# Shaping a minibinder against 2,5-diketo-D-gluconic acid reductase B

Target, 2,5-diketo-D-gluconic acid reductase B from Gammaproteobacteria (possibly one domain): MFPVLGLGTFRLKDDAVINSVKTALELGYRAIDTAQIYENEAAIGQAISENGISRDALYITTKIWVENLSKDKLIPSLKQSLSDLQTDYVDLTLVHWPSPNDAVFC

Starting binder, 65 residues: PPLFREPGASYIAGRDQNGNPAALVVKDDRLYIRRYDEDTRTWIRVPDEDADWYVERGVLRIDIQ

The two are predicted to dock like this:
């Protein structure tokens, strides 16, 4: 079952994303969306670990950046994302290609 | 169909060469492939020797023998 409310983290880094995640969890959000290219997975992992909500209550989505989608990079890059997020899994992993929206934000 | 959830596993959803649902599953530094079996309505692990994957023009492709 997917949570109804989700937090997107595009353009949020460091304290901004930490505070946004903590506030969202306090407000009842249980879905968090990130990506490798956002460079905020470690901050998100920190915010989750400091909140005390069980991992199985959360739905975390990340995205594999296109340069990491290859036989020699996929597992190492996902392993780094999981380490940063302080979890041994994510609930959904998407393939992430550059798009007009991503170009604006990146 | 919905992906089943396996503790400690991360999923990348795709389709096999016949358009049937399939997924890469990453767990414990290993990657394996599951396919959806319409007859049993379950996700079945495909033996490593029967499956491969690649990326074509940004789309994950999964080949199942």
């Amino acid at each position: 079952m997917f949570p109804v409310l989700g937090l997107g983290t595009f353009r949020l880094k460091d304290d901004a994303v930490i505070n946004s995640v903590k506030t969202a969890l306090e407000l009842g959000y249980r879905a968090i969306d990130t990506a490798q290219i956002y460079e905020n997975e470690a901050a998100i992992g920190q915010a989750i670990s400091e909140n005390g909500i069980s991992r199985d209550a959360l739905y975390i989505t990340t995205k594999i950046w296109v340069e990491n989608l290859s036989k020699d990079k996929l597992i190492p890059s996902l392993k780094q994302s999981l380490s940063d997020l302080q979890t041994d899994y994510v609930d959904l992993t998407l393939v992430h290609w550059p798009s007009p929206n991503d170009a604006v934000f990146c | 169909p919905p992906l089943f959830r396996e503790p400690g596993a991360s999923y990348i959803a795709g389709r096999d060469q016949n358009g049937n649902p399939a997924a890469l599953v990453v767990k414990d530094d290993r990657l394996y492939i599951r396919r959806y079996d319409e007859d049993t309505r379950t996700w079945i692990r495909v033996p490593d020797e029967d499956a491969d994957w690649y990326v074509e023009r940004g789309v994950l492709r999964i080949d199942i023998q």

The site includes a target strand around Thr93, a helix carrying Leu74, Ile75, Leu78 and Lys79, and neighbouring loops. The binder's first strand hydrogen-bonds to target Val90 and Thr93, while its Ile12, Val26 and Leu31 rest against the helix. Binder Trp53 and Val55 cover the loop from target Leu69 to Lys71. Binder Asp29 and Asp52 form salt bridges with target Lys79 and Lys71, respectively.

Every structure and binding effect described here is predicted by computation, not measured. Each candidate carries substitutions in the binder and is compared with the best design so far, initially the starting sequence.

## The binder's later strands

Changing valine 59 to methionine gives a poorer predicted binder. The valine has no steady contact with the target, yet with methionine the binder cannot be placed reliably. Contacts do not explain this, though valine's preference for strands may help the binder's own fold.

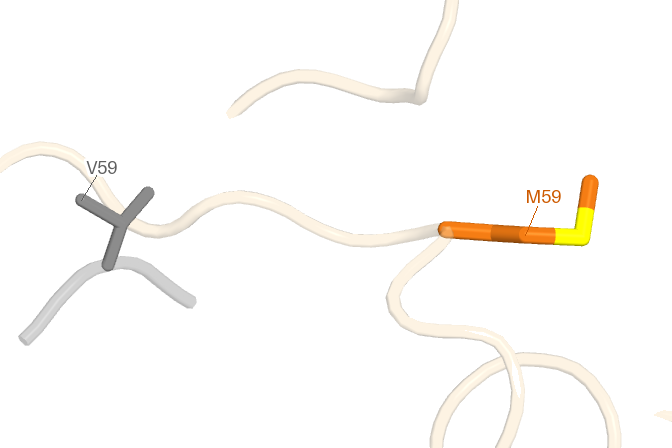
Valine 59 to methionine, with the old side chain gray and the new one orange; target residues, blue in these close-ups, are too distant to appear. Throughout, dashed lines are the polar contacts of just the one model drawn; the discussion ignores those that don't recur across predictions.

With valine 55 changed to alanine, the candidate is a poorer predicted binder. Valine leans on target Leu69, whereas the alanine version has no dependable binding geometry. A lone methyl group is probably too small to maintain this hydrophobic contact.

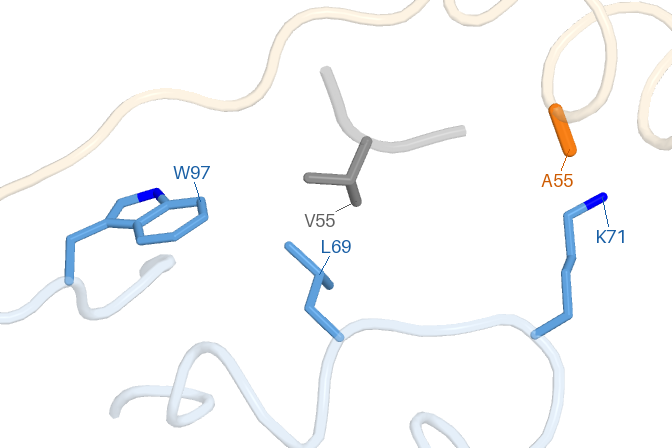
Valine 55 to alanine, overlaid on the earlier pose near target Leu69, Lys71 and Trp97.

## The strand pairing and its surroundings

Tyrosine 11 to alanine, together with tryptophan 53 to leucine, makes an equally good predicted binder, or nearly so. The pose shifts: binder Ala11 only grazes target Thr93, and binder Ala13 takes over the backbone pairing. Position 53 leaves target Ser70, Lys71 and Leu74 for Phe105, and the salt bridge to target Lys71 disappears. New contacts may offset the lost ones.

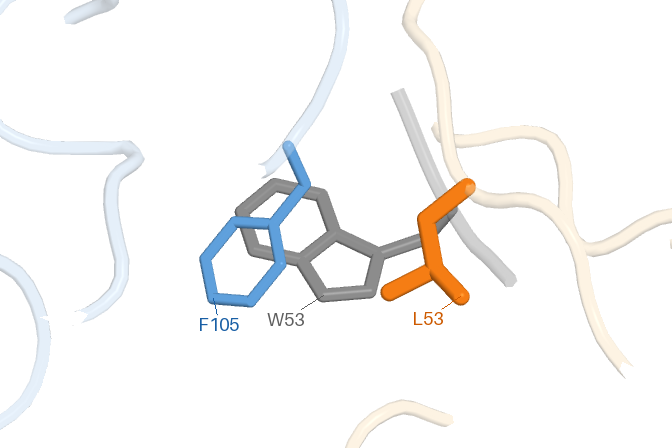
Tryptophan 53 to leucine beside target Phe105, with the old binder overlaid on the new pose.

The candidate with arginine 5 to isoleucine is a comparable predicted binder. Arginine only brushes target Asp91, and isoleucine makes no lasting contact, so there seems to be little to lose here.

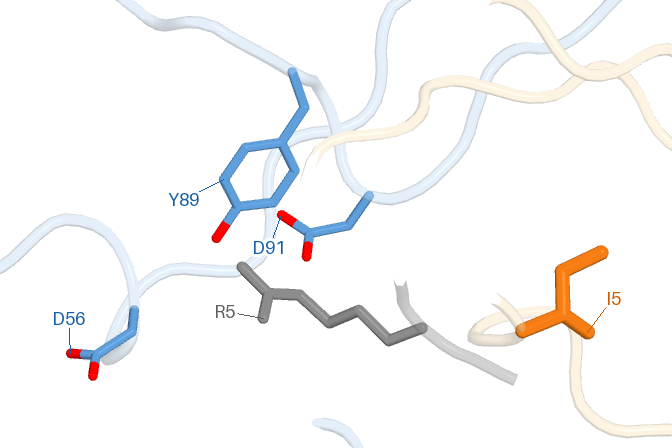
Arginine 5 to isoleucine near target Asp56, Tyr89 and Asp91.

Combining serine 10 to leucine with leucine 31 to isoleucine yields a similar predicted binder. Position 10 trades a hydrogen bond to the backbone of target Val90 for nonpolar contact with target Leu78, Leu82 and Val90. Binder Ile31 keeps target Ile75 and adds Leu74, but binder Asp29 stops packing against target Lys79. The added hydrophobic contact brings no net predicted gain.

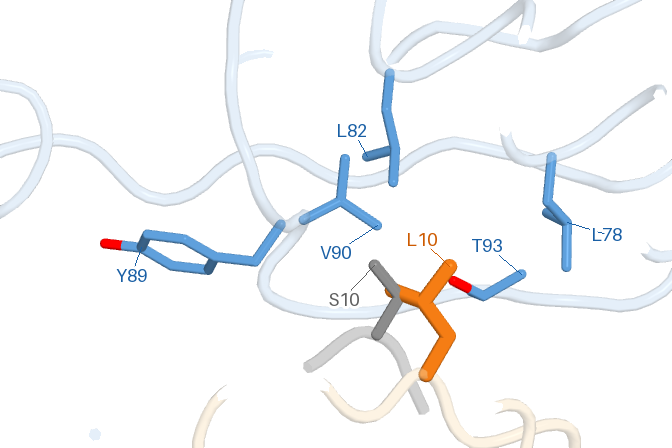
Serine 10 to leucine among target Leu78, Leu82, Tyr89, Val90 and Thr93.

Tyrosine 11 to histidine plus arginine 57 to tryptophan produces neither a better nor a poorer predicted binder. Histidine retains the main-chain pairing with target Thr93, which needs no particular side chain, though a further backbone hydrogen bond is lost. Tryptophan, like the arginine, scarcely reaches target Trp97.

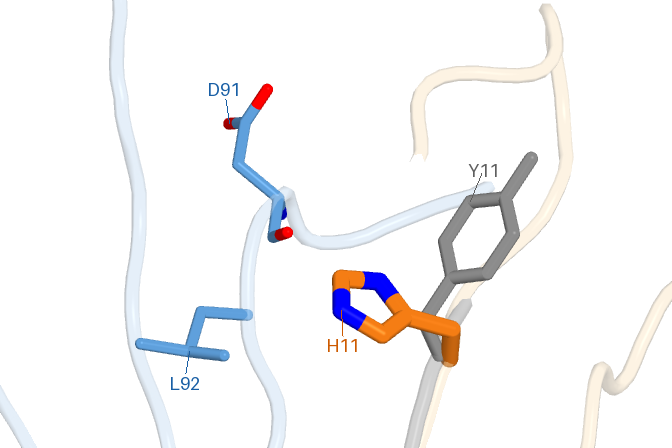
Tyrosine 11 to histidine beside target Asp91 and Leu92.

Serine 10 to glutamate makes a far poorer predicted binder. Where serine bonds to the backbone of target Val90, glutamate leaves the complex without a credible arrangement. Leucine was accommodated here, so charge is a likelier problem than size: a carboxylate is costly to bury beside target Leu78 and Leu82.

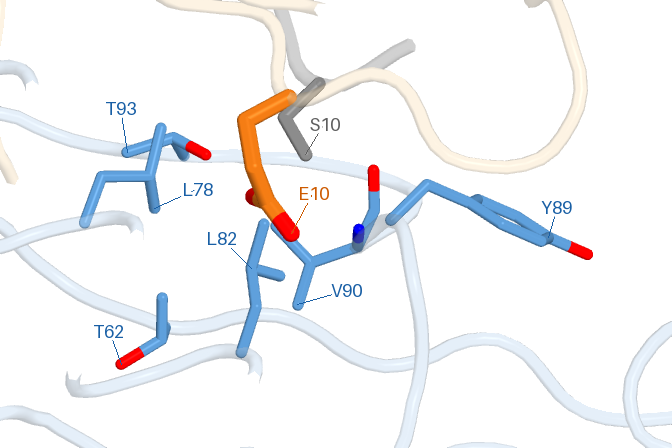
Serine 10 to glutamate, overlaid on the earlier pose near target Leu78, Leu82, Val90 and Thr93.

## The helix and its flanking loops

Changing tryptophan 53 to histidine results in a poorer predicted binder. Histidine still touches target Lys71 and Leu74, but loses Ser70 and the backbone bond to Lys71, bonding instead to the backbone of target Leu69. The smaller, more polar ring probably covers this patch less well. Leucine was tolerated here, but with another substitution and in a different pose.

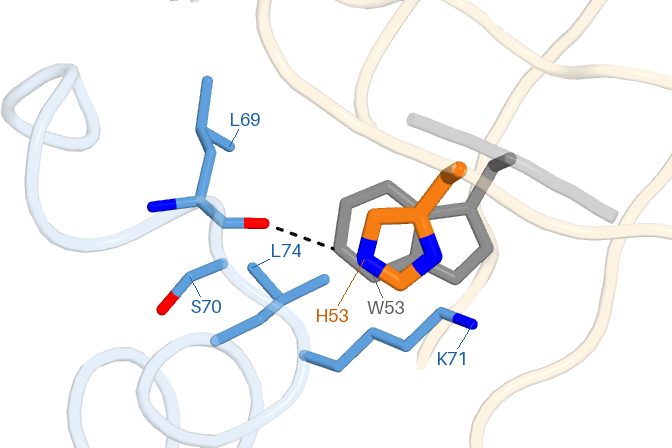
Tryptophan 53 to histidine against target Leu69, Ser70, Lys71 and Leu74.

Arginine 5 to methionine with leucine 31 to phenylalanine is a far poorer predicted binder. The original residues skim target Asp91 and rest on target Ile75, respectively, while the candidate finds no reliable pose. The earlier tolerance of isoleucine at position 5 casts suspicion on the bulky phenylalanine, but neither change is isolated.

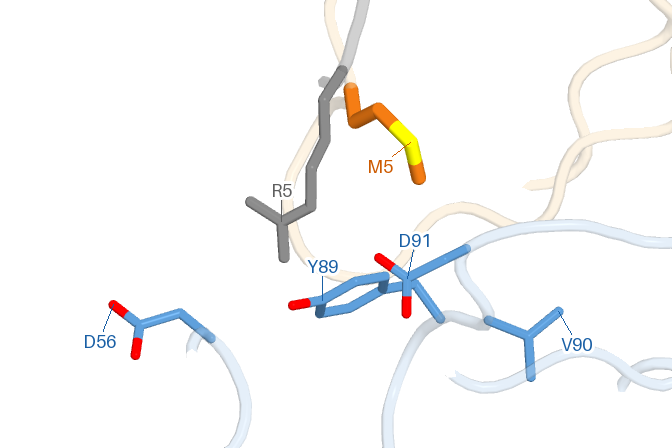
Arginine 5 to methionine, overlaid on the earlier pose near target Asp56, Tyr89, Val90 and Asp91.

Pairing arginine 5 to glutamate with aspartate 29 to valine also gives a far poorer predicted binder, whose placement is uncertain. Valine cannot replace the salt bridge to target Lys79, and glutamate puts negative charge near target Asp56 and Asp91. Either could contribute.

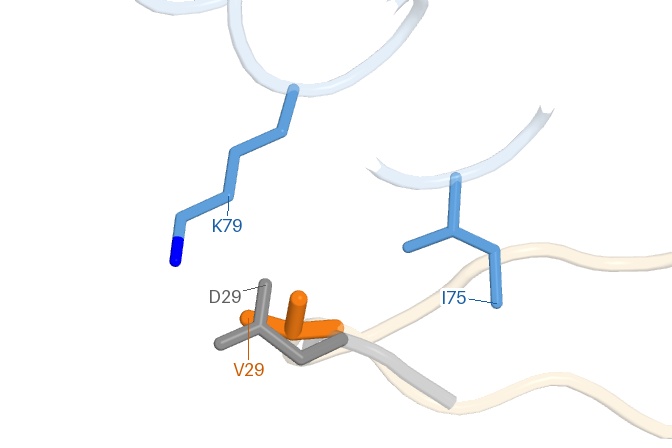
Aspartate 29 to valine, overlaid on the earlier pose near target Ile75 and Lys79.

Aspartate 29 to glutamate and leucine 31 to phenylalanine together make a poorer predicted binder. Glutamate preserves the packing and salt bridge with target Lys79, phenylalanine stays on target Ile75, and binder Leu24 and Val26 gain helix contacts. These contacts offer no explanation for the decline.

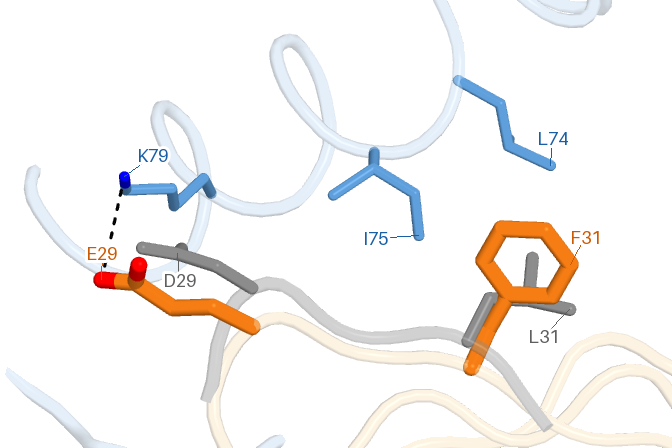
Aspartate 29 to glutamate and leucine 31 to phenylalanine beside target Leu74, Ile75 and Lys79.

The candidate carrying aspartate 29 to leucine and leucine 31 to isoleucine is a poorer predicted binder. Binder Leu29 spreads over target Leu78, Lys79 and Leu82 but cannot form a salt bridge, while binder Ile31 touches target Leu74 as well as Ile75. The pose moves, pulling binder Ile12 off target Leu74 and Thr93, and binder Val26 off target Leu78. The new packing may not repay these losses.

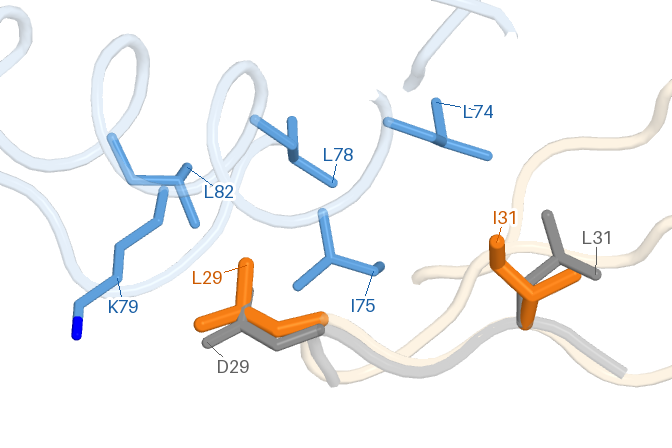
Aspartate 29 to leucine and leucine 31 to isoleucine along target Leu74, Ile75, Leu78, Lys79 and Leu82.

Alanine 13 to methionine, combined with arginine 57 to isoleucine, gives a poorer predicted binder. Position 13 loses its faint contact with target Thr93, while position 57 goes from grazing target Trp97 to packing against target Leu69 and Val95. In the shifted pose, binder Asp63 replaces Asp52 as the partner of target Lys71, and binder Trp53 leaves target Ser70 and Lys71. That disruption may outweigh the isoleucine's new contacts.

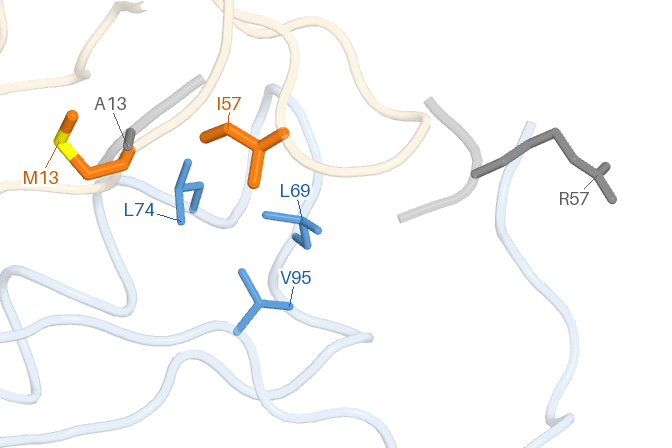
Arginine 57 to isoleucine and alanine 13 to methionine, with target Leu69, Leu74 and Val95.

## The binder's N-terminal segment and the interface rim

Alanine 9 to tryptophan makes a better predicted binder and becomes the best design so far. Despite its size, tryptophan touches target Tyr89 and Val90 as lightly as alanine does. Elsewhere, binder Leu3 meets target Phe2, and binder Arg5 bonds to the backbone of target Asp56, although it also nears the like-charged target Arg55. Binder Asp29 loses its packing on target Lys79. The benefit may be indirect, through repositioning of the binder's N-terminal loop.

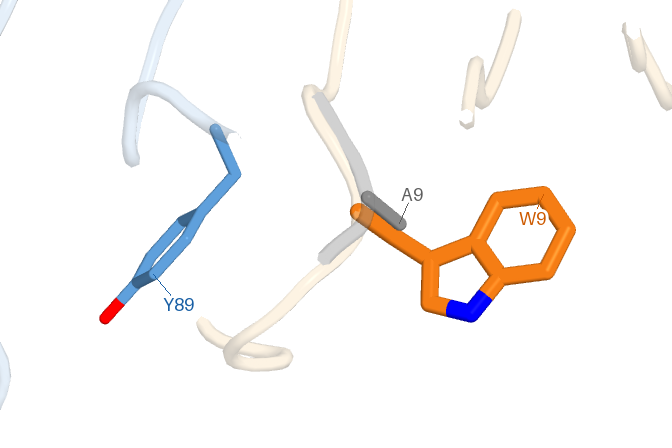
Alanine 9 to tryptophan beside target Tyr89.

Adding tyrosine 11 to proline and arginine 57 to asparagine gives a better predicted binder, and both are carried forward. Proline maintains the backbone hydrogen bonding to target Thr93 and adds packing against target Asp91 and Leu92. Its ring may also stiffen the start of the strand. Position 57 has no steady target contact before or after, so proline offers the more visible explanation, though it is not tested alone.

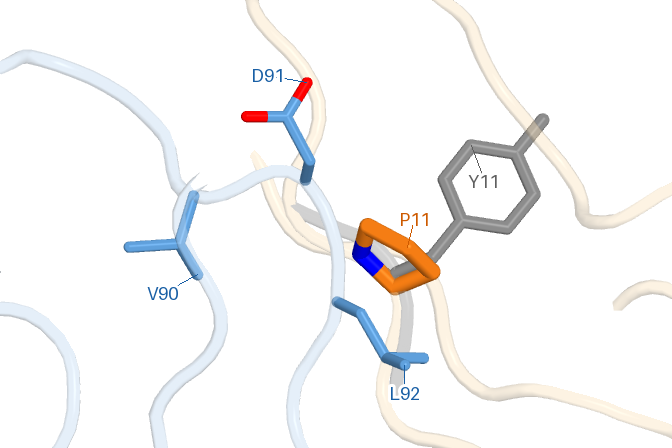
Tyrosine 11 to proline beside target Val90, Asp91 and Leu92.

On that background, leucine 3 to methionine with valine 55 to leucine is a better predicted binder, and both substitutions stay. Position 3 moves from target Phe2 to Leu92, which binder Pro11 no longer packs against. Binder Leu55 keeps target Leu69 and also reaches Val66 and Trp97. This fits the alanine result in suggesting that the patch rewards hydrophobic bulk, although methionine may share the credit.

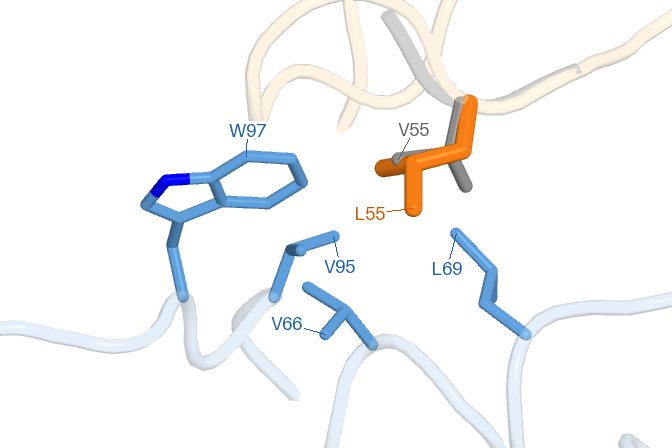
Valine 55 to leucine among target Val66, Leu69, Val95 and Trp97.

Proline 7 to glutamate together with leucine 31 to aspartate yields a better predicted binder, and both are kept. Glutamate lies against target Tyr89 as proline does, while aspartate gives up packing on target Leu74 and Ile75, retaining only a slight touch of Ile75. Binder Arg5 moves from target Tyr59 toward Asp56, and binder Val26 and Asp29 lose packing on the helix. The contacts do not clearly account for the gain.

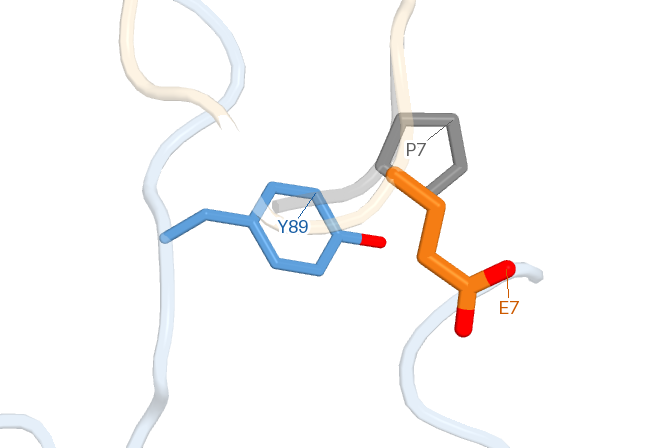
Proline 7 to glutamate beside target Tyr89.

## The whole interface

This last candidate is the best overall, a far better predicted binder than the start, with a confidently modelled interface. It carries Met3, Glu7, Trp9, Pro11, Asp31, Leu55 and Asn57.

Final binder: PPMFREEGWSPIAGRDQNGNPAALVVKDDRDYIRRYDEDTRTWIRVPDEDADWYLENGVLRIDIQ

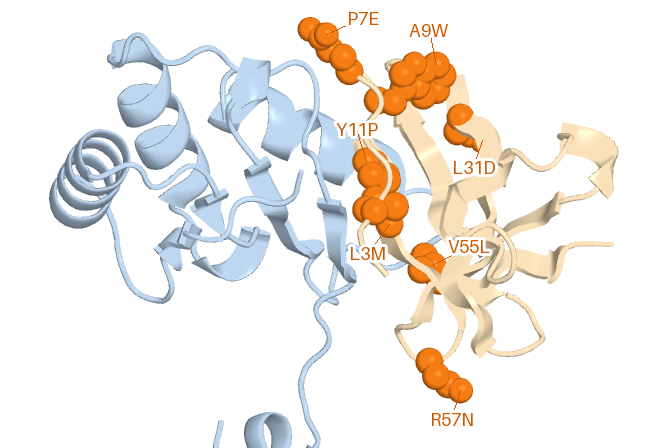
The final complex, with the target pale blue, the binder pale orange and the side chains that differ from the start shown as orange spheres.

The predictions favor a binder that pairs with the target strand at Thr93, here through the backbones of binder Pro11 and Ala13. Next to this pairing, binder position 10 suits an uncharged residue, such as the serine that bonds to target Val90. Hydrophobic side chains cover the target helix, with binder Ile12 on Leu74 and Leu78, and binder Val26 on Ile75.

At the target loop around Leu69, the favored arrangement has leucine at binder position 55, tryptophan at 53 against target Lys71 and Leu74, and aspartate at 52 bridging to target Lys71. At the other edge, tryptophan at binder position 9 is the only substitution shown to help on its own. Nearby, binder Met3 rests on target Leu92, and binder Arg5 forms a salt bridge with target Asp91.

The predictions argue against glutamate at binder position 10, alanine at 55, histidine at 53 and methionine at 59. Phenylalanine at 31 and replacements for Asp29 are suspect, but they appear only in paired substitutions, and the final interface lacks the Asp29 salt bridge. Extra hydrophobic contact is not enough in itself, and is disfavored where it comes with a shift that pulls binder Ile12 or Trp53 away from existing partners.